The target is the secretion system C-terminal sorting domain-containing protein from Lewinellaceae.

Target sequence: MFTLLLSLILSTGAPAIELPNPDAEPLITRSVVYDDRIELTVANLEKERTLIRLLDYETEAVHFAQRIDDHNGYTIHLSLEKLPKGRYVISVQKGDTERQQIVKKTDVGIICSGWK

Starting binder sequence: SNYIEVRLIIKPLRPGEEVSEEKAEEVLRELKRRIRREVGIDAHMQAAIEDEGGYTALKVEVTSEEDARKAERIAREVERELGVRIEVRVQN

Computed backbone of the complex, before any changes:
Amino acid sequence: MFTLLLSLILSTGAPAIELPNPDAEPLITRSVVYDDRIELTVANLEKERTLIRLLDYETEAVHFAQRIDDHNGYTIHLSLEKLPKGRYVISVQKGDTERQQIVKKTDVGIICSGWK
Amino acid sequence: SNYIEVRLIIKPLRPGEEVSEEKAEEVLRELKRRIRREVGIDAHMQAAIEDEGGYTALKVEVTSEEDARKAERIAREVERELGVRIEVRVQN
Repeated sequence: MFTLLLSLILSTGAPAIELPNPDAEPLITRSVVYDDRIELTVANLEKERTLIRLLDYETEAVHFAQRIDDHNGYTIHLSLEKLPKGRYVISVQKGDTERQQIVKKTDVGIICSGWK
Repeated sequence: SNYIEVRLIIKPLRPGEEVSEEKAEEVLRELKRRIRREVGIDAHMQAAIEDEGGYTALKVEVTSEEDARKAERIAREVERELGVRIEVRVQN
């Protein structure tokens, strides 16, 4: 059935060649806060292009961006010292996978949400 | 180093609950205020956030067991007054 086969292929895109690897580890993200600084560690990058961004929560303005290539793990230091108090988003995007964390700069330090 | 590291980890009263950002900020402010007043040290914010969640804490580096005990007592007082649990971890 041409129509049925075509529909199956189109509805799944290239899923037959993108079958999930059941042993693939997830994108790993970890934040450690020291006052107004964040030590961000990312792992299981599989040497894929990874984009790390710090975004303004309300305006989505990009305060920081760094691209990482050819690494499986990487540690970056983010300083929020010169940023206004308020909410920000840390975004780690590896290919089609993205993890996000809300961070709030307050007069008593940085408060982080869980990673989503 | 000859410091005693006391970590004060803010936790919800009951398993499965969460500490709101507003409550965490309130607890941090009160802990820092009392530690500055009674121990004479500016506590440093520390947190670690991982896949399963994380924690918000203060790190207090003191040079005596007496000051470590003061930090623990302050944590117990704030715990009762603000309705959170505070886990105390001491490292030399």

All structures and binding outcomes here are computed predictions, and none has been measured in an experiment.

The first trial makes two mutations in the binder's first helix, A24G and R29M, which together are predicted to greatly decrease its affinity for the target. Binder Ala24 has no consistent contact with the target, whereas Arg29 forms a salt bridge with target Asp107 and rests against Val108. The variant cannot be placed reliably on the target. Methionine gives up the charge and glycine tends to loosen a helix, so either could be responsible. The starting design remains the reference, meaning the best design so far, on which each new trial is built.

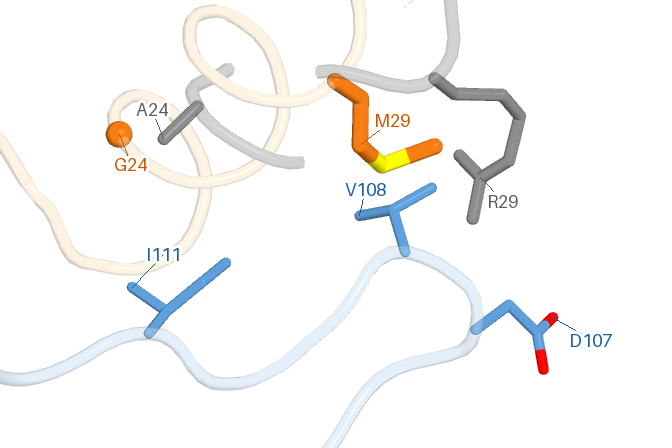
R29M and A24G near target Asp107, Val108 and Ile111, with old side chains in gray, new ones in orange and target residues in blue. These views use one predicted model apiece and draw its polar contacts as dashes; a bond that most other predictions lack is treated as absent in the text.

For the A48E variant, predicted affinity relative to the reference stays about level. Ala48, on the binder's second strand, only grazes target Arg30, Ser31 and Val32. With glutamate there, the binder shifts, and the new side chain brushes target Ile111 and Cys112 instead. Binder Glu21 gains a salt bridge with target Lys104 while binder Arg29 loses its own with target Asp107, among other exchanges that may roughly cancel. The mutation is not kept.

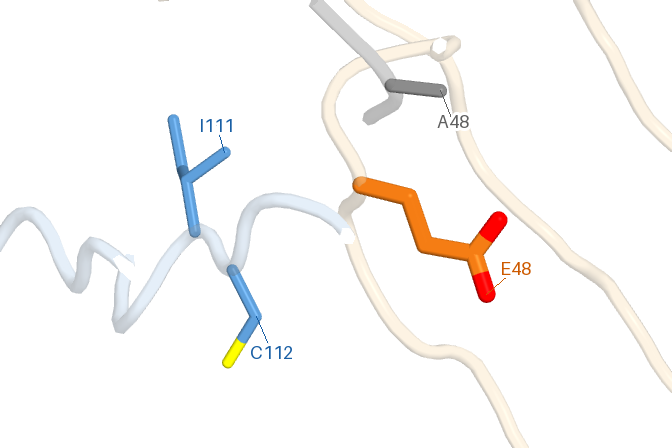
A48E beside target Ile111 and Cys112, with the old binder laid onto the new pose.

Set against the reference, the combination of E25D and I49K is predicted to bind far worse. In the binder's helix, Glu25 pairs with target Lys104 and touches Thr106 and Ile111. In its strand, Ile49 makes backbone hydrogen bonds to target Ser31 and Trp115 and nestles among Gln101, Cys112, Gly114 and Trp115. No dependable pose emerges for the variant. The shorter aspartate may fall short of its partner, or lysine may bring a charge into an enclosed spot, but the trial cannot separate these effects.

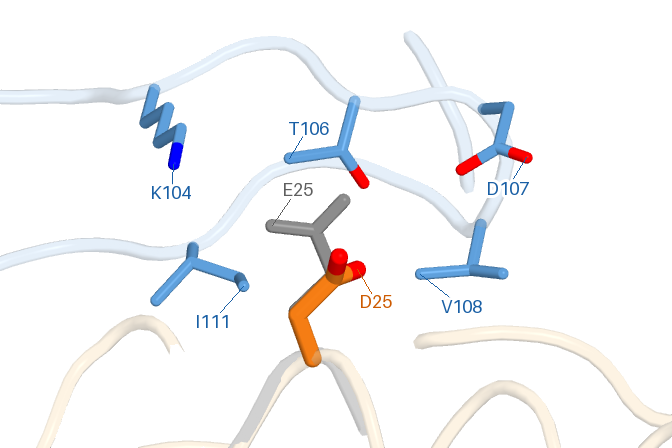
E25D near target Lys104, Thr106, Asp107 and Ile111, with the variant laid onto the earlier design's pose.

Within the binder's second strand, the A47N and E50F mutations decrease its predicted affinity for the target. Binder Ala47 lies against target Val33, their backbones joined by hydrogen bonding, and binder Glu50 forms a salt bridge with target Arg30. Phenylalanine cannot make that bridge, and asparagine is larger and more polar than the alanine it replaces. Both are plausible costs, although the variant's placement is too uncertain to show either. The reference is unchanged.

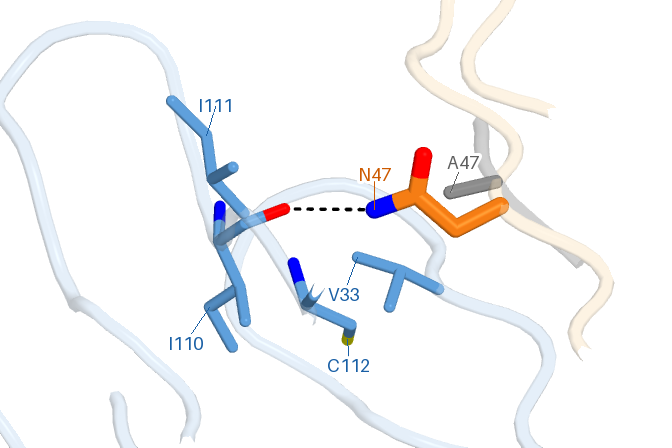
A47N with target Val33, Ile110, Ile111 and Cys112.

For the variant carrying E21D and R29E, computed affinity falls steeply relative to the reference. Both positions are on the binder's first helix, where Glu21 pairs with target Arg87 and Arg29 with target Asp107. The variant has no well-defined binding mode. Reversing the charge at position 29 would put an acid next to an acid, a likely source of repulsion, but shortening the side chain at position 21 could contribute as well. Neither mutation is retained.

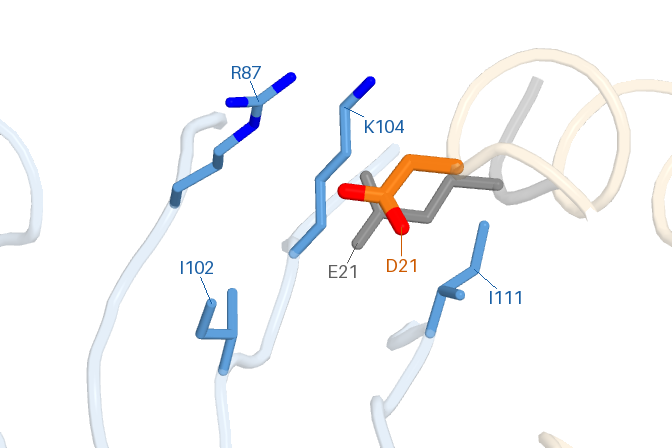
E21D with target Arg87, Ile102, Lys104 and Ile111.

Compared with the reference, K32F comes out far worse in predicted binding. Lys32, further along the same binder helix, leans on Val108 in a target loop. Phenylalanine might seem a natural partner for valine, yet the variant cannot be positioned with confidence. A rigid ring may not fit where a flexible chain does, though the original contact hardly explains so large a loss.

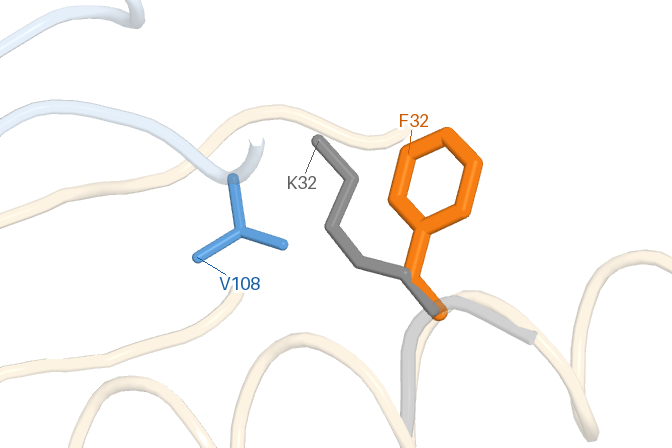
K32F beside target Val108, with the variant laid onto the earlier design's pose.

Within the binder, the Q46M mutation is predicted to increase affinity for the target. Position 46 lies on the second strand, and both glutamine and methionine sit against target Tyr34. Since the partner is the same, the gain probably comes from the character of the contact: methionine offers the aromatic ring a pliable, nonpolar surface in place of a polar amide. Q46M is carried forward in the new reference.

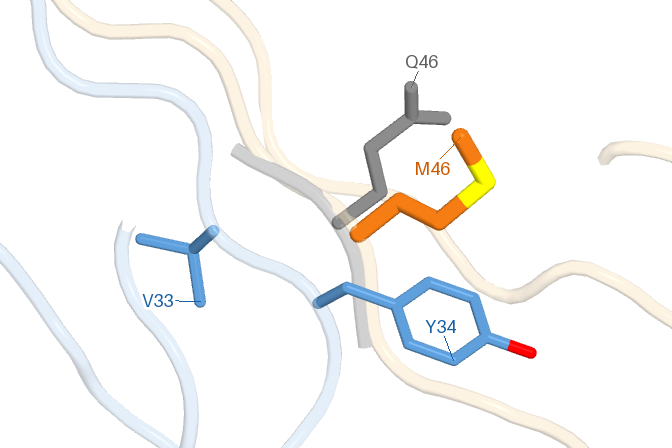
Q46M with target Val33 and Tyr34.

For the H44Y variant, modelled affinity drops far below that of the reference. His44, on the binder's second strand, touches target Tyr34 and Asp35 and makes a hydrogen bond to the aspartate. With tyrosine there, no reliable complex is obtained. Tyrosine is also aromatic, but it is longer and holds its polar group further out, so it may be unable to reproduce the histidine's fit. His44 stays.

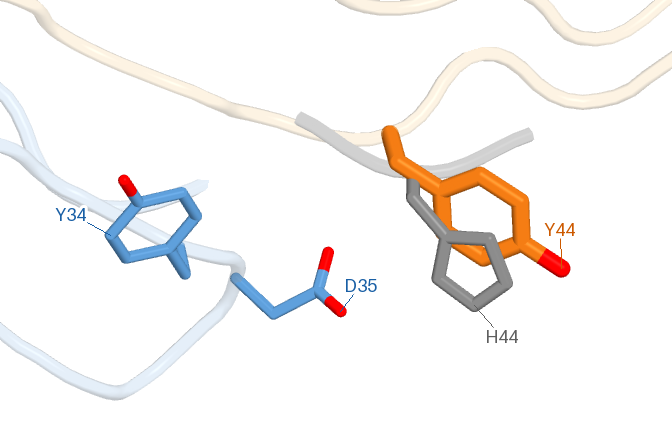
H44Y with target Tyr34 and Asp35.

Judged against the reference, R29Y is predicted to bind worse. On the binder's helix, tyrosine preserves the contact that Arg29 makes with target Val108, but the salt bridge with target Asp107 disappears. Binder Glu25 also ceases to sit close to that like-charged aspartate, which apparently does not make up for the loss. This suggests that position 29 contributes through its positive charge as well as its packing, and the arginine is kept.

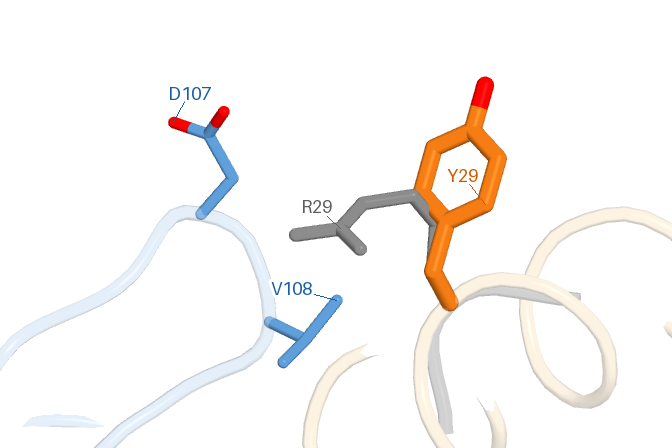
R29Y with target Asp107 and Val108.

In the binder's second strand, the A47W mutation sharply decreases predicted affinity. Ala47 sits where the binder's backbone pairs with that of target Val33, and it also packs against that valine. The tryptophan variant yields no trustworthy pose. Paired strands must lie close together, so a reasonable inference is that the bulky indole has too little room here. The mutation is dropped.

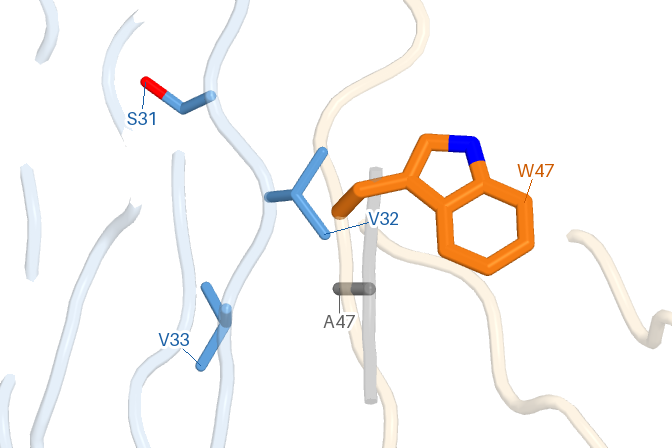
A47W with target Ser31, Val32 and Val33.

For the E21M variant, predicted affinity relative to the reference rises by a large margin. Glu21, on the binder's first helix, forms a salt bridge with target Arg87 and touches Ile111. Methionine gives up the bridge and spreads across target Ile102, Ile111, Cys112 and Ser113. This largely nonpolar patch seems to reward a hydrophobic side chain more than the neighbouring arginine rewards an acid, so an existing salt bridge is not always the best use of a position. E21M joins Q46M in the reference.

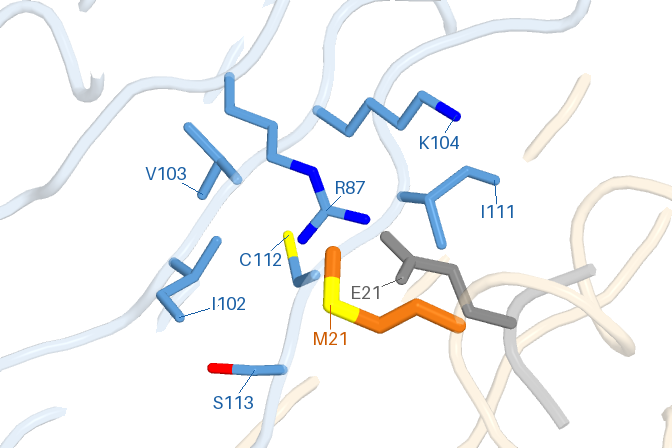
E21M with target Arg87, Ile102, Ile111, Cys112 and Ser113.

Next to this reference, E25R is computed to bind far worse. Glu25 on the binder's helix lies near the like charge of target Asp107, which might make a reversal look attractive. However, it also forms a salt bridge with target Lys104 and touches Thr106. Arginine would probably turn that attraction into repulsion, although the variant's pose is too uncertain to confirm it. Glu25 remains.

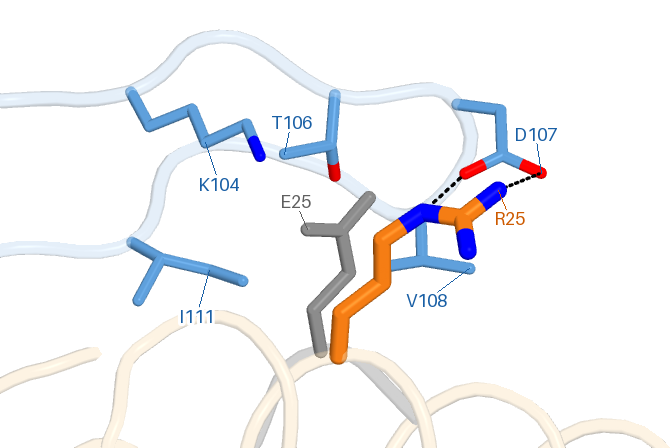
E25R with target Lys104, Thr106 and Asp107.

Within the binder, the M21D mutation is expected to decrease affinity greatly. Where Met21 reaches from the helix to target Ile102, Ile111, Cys112 and Ser113, aspartate touches only Ile111. Binder Ile49 picks up a contact with target Cys112, evidently too little to compensate. A short, charged side chain appears poorly suited to covering this patch, in keeping with the advantage of methionine over glutamate. The reference keeps Met21.

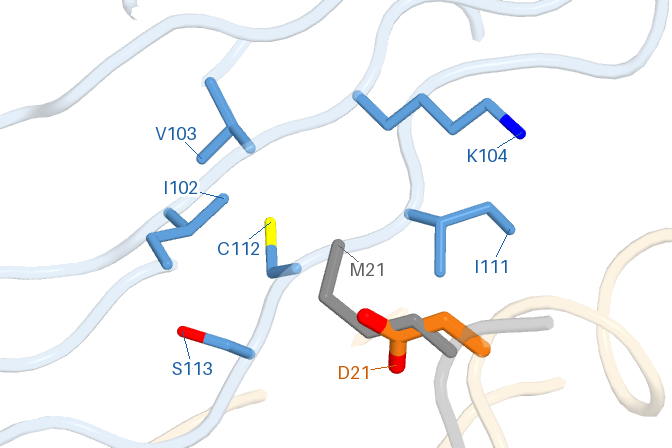
M21D with target Ile102, Ile111, Cys112 and Ser113.

For the variant combining M46I and A48D, predicted affinity rises above that of the reference. On the binder's second strand, Ile46 maintains the contact with target Tyr34, although binder Lys59 loses its own contact with that ring. Asp48 forms a salt bridge with target Arg30, which alanine scarcely reaches. The new charge pair may help, as may isoleucine's preference for strands, but neither mutation is tested alone. Glutamate at position 48 brought no such bridge or gain in the starting design, so negative charge by itself seems insufficient. Both mutations are carried forward.

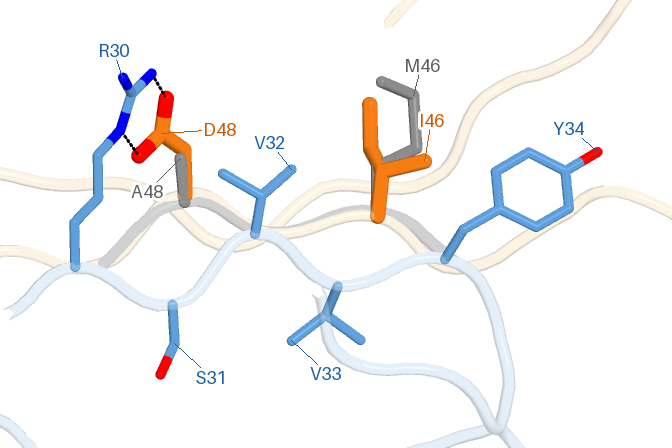
A48D and M46I along the target segment from Arg30 to Tyr34.

Weighed against the reference, M21L is about equivalent in predicted binding. From the binder's helix, leucine covers target Ile102, Ile111, Cys112 and Ser113, missing only Val103, which methionine also reaches in this reference. Elsewhere, binder Glu22 gains a salt bridge with target Lys104, and binder Glu25 and Leu28 meet target Ile111. The patch seems to accept either of these similarly sized hydrophobic side chains. With no clear gain, Met21 stays.

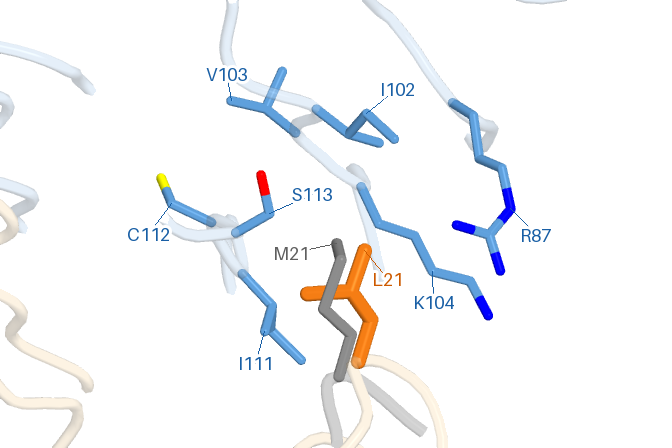
M21L with target Ile102, Val103, Ile111, Cys112 and Ser113.

Within the binder's second strand, the M45Y mutation lowers modelled affinity for the target. Met45 fits against target Val33, Ile110 and Ile111 while its backbone hydrogen-bonds to Asp35. Tyrosine keeps all of these, and adds a contact with target Gly109 and a hydrogen bond to the backbone of Ile110. The contacts therefore do not explain the loss, though a stiff ring may fit less comfortably than methionine. The mutation is not adopted.

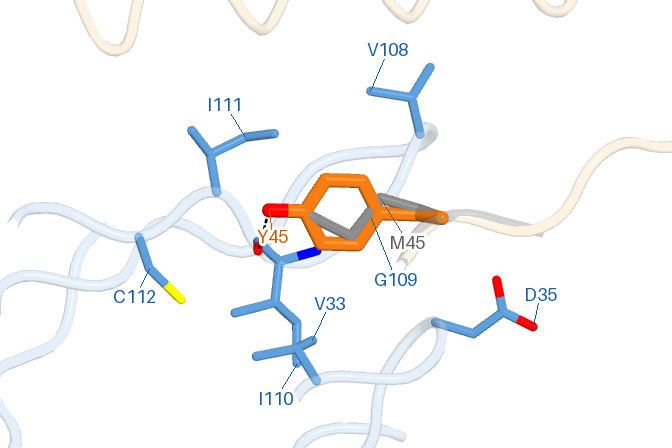
M45Y with target Val33, Asp35, Gly109, Ile110 and Ile111.

For the A47S variant, predicted affinity falls a long way relative to the reference. Serine preserves the binder strand's backbone hydrogen bond with target Val33 but loses alanine's packing against it. Binder His44 also stops packing against target Asp35, while binder Glu25 and Leu28 gain contact with target Ile111. So large an effect from one added hydroxyl suggests that this site needs a side chain that is nonpolar as well as small. Ala47 is retained.

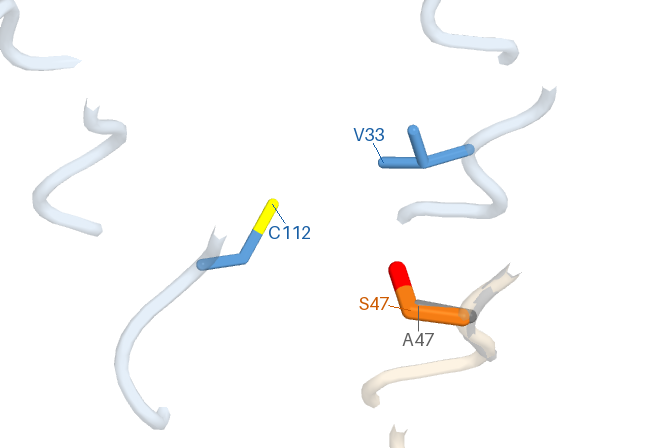
A47S with target Val33 and Cys112.

Relative to the reference, E22I together with H44V is predicted to bind far worse. Glu22 on the binder's helix now provides the salt bridge with target Arg87, and His44 on its strand contacts target Tyr34 and hydrogen-bonds to Asp35. Neither nonpolar replacement can supply those polar interactions, and the variant settles into no clear pose. The earlier H44Y result makes the loss of histidine a suspect, but each mutation's share is unknown. Both are discarded.

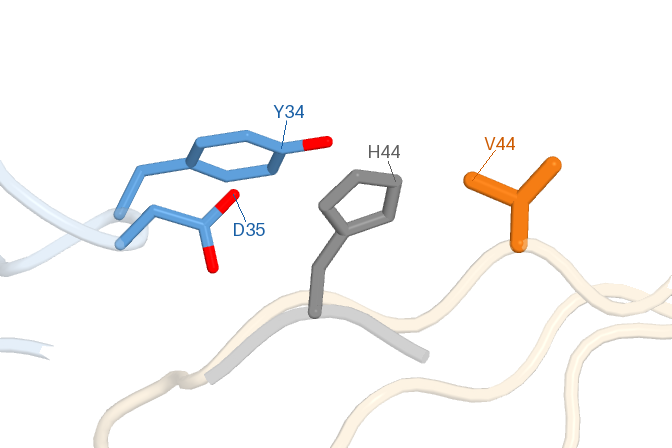
H44V beside target Tyr34 and Asp35, with the variant laid onto the earlier design's pose.

Made within the current reference, the A47W mutation again greatly decreases predicted affinity. This time there is a pose to inspect, in which tryptophan lies against target Ser31, Val33, Cys112 and Ser113 but lacks alanine's backbone hydrogen bond with Val33. Binder Met45 loses its backbone bonds to target Asp35, and binder Asp48 its salt bridge with target Arg30. The large ring appears to pry the paired strands apart, at a cost that new contacts from binder Lys32 and Ile49 do not repay.

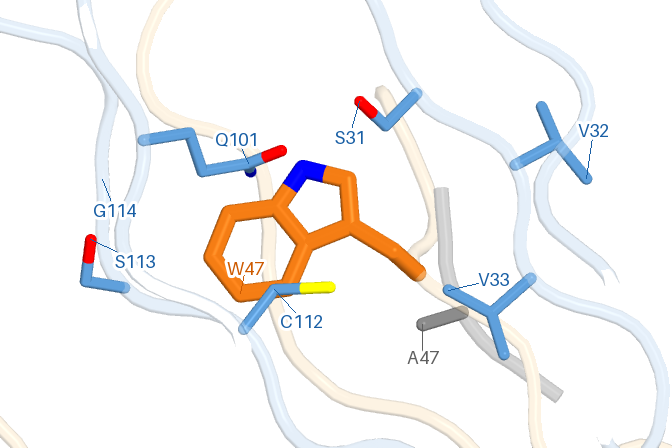
A47W with target Ser31, Val33, Cys112 and Ser113.

The best design of the series carries E21M, Q46I (by way of Q46M) and A48D. It is predicted to bind far better than the starting design, and its interface is modelled with confidence.

Final binder sequence: SNYIEVRLIIKPLRPGEEVSMEKAEEVLRELKRRIRREVGIDAHMIADIEDEGGYTALKVEVTSEEDARKAERIAREVERELGVRIEVRVQN

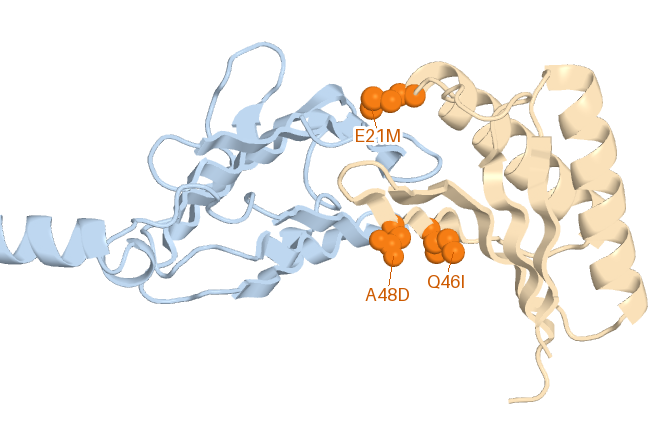
The whole final complex, with the target in pale blue, the binder in pale orange and the side chains that differ from the start as orange spheres.

The predictions favor a binder whose second strand pairs closely with the target, through backbone hydrogen bonds from Met45, Ala47 and Ile49 to target Asp35, Val33 and Ser31, respectively. Along that binder strand they prefer histidine at 44, flexible methionine at 45 and small, nonpolar alanine at 47. Position 46 does well with a hydrophobic side chain against target Tyr34, and the best combination tried is isoleucine there with aspartate at 48, facing target Arg30.

On the binder's first helix, the largest predicted gain comes from a hydrophobic residue at 21, with methionine and leucine serving about equally over the patch around target Ile102 and Ile111. Complementary charges flank it, as binder Glu22, Glu25 and Arg29 meet target Arg87, Lys104 and Asp107, respectively, while binder Leu28 and Lys32 rest on target Val108. The predictions disfavor an acid at binder position 21, charge reversal at 25, loss of the positive charge at 29, phenylalanine at 32, tyrosine at 44 or 45, and added bulk or polarity at 47.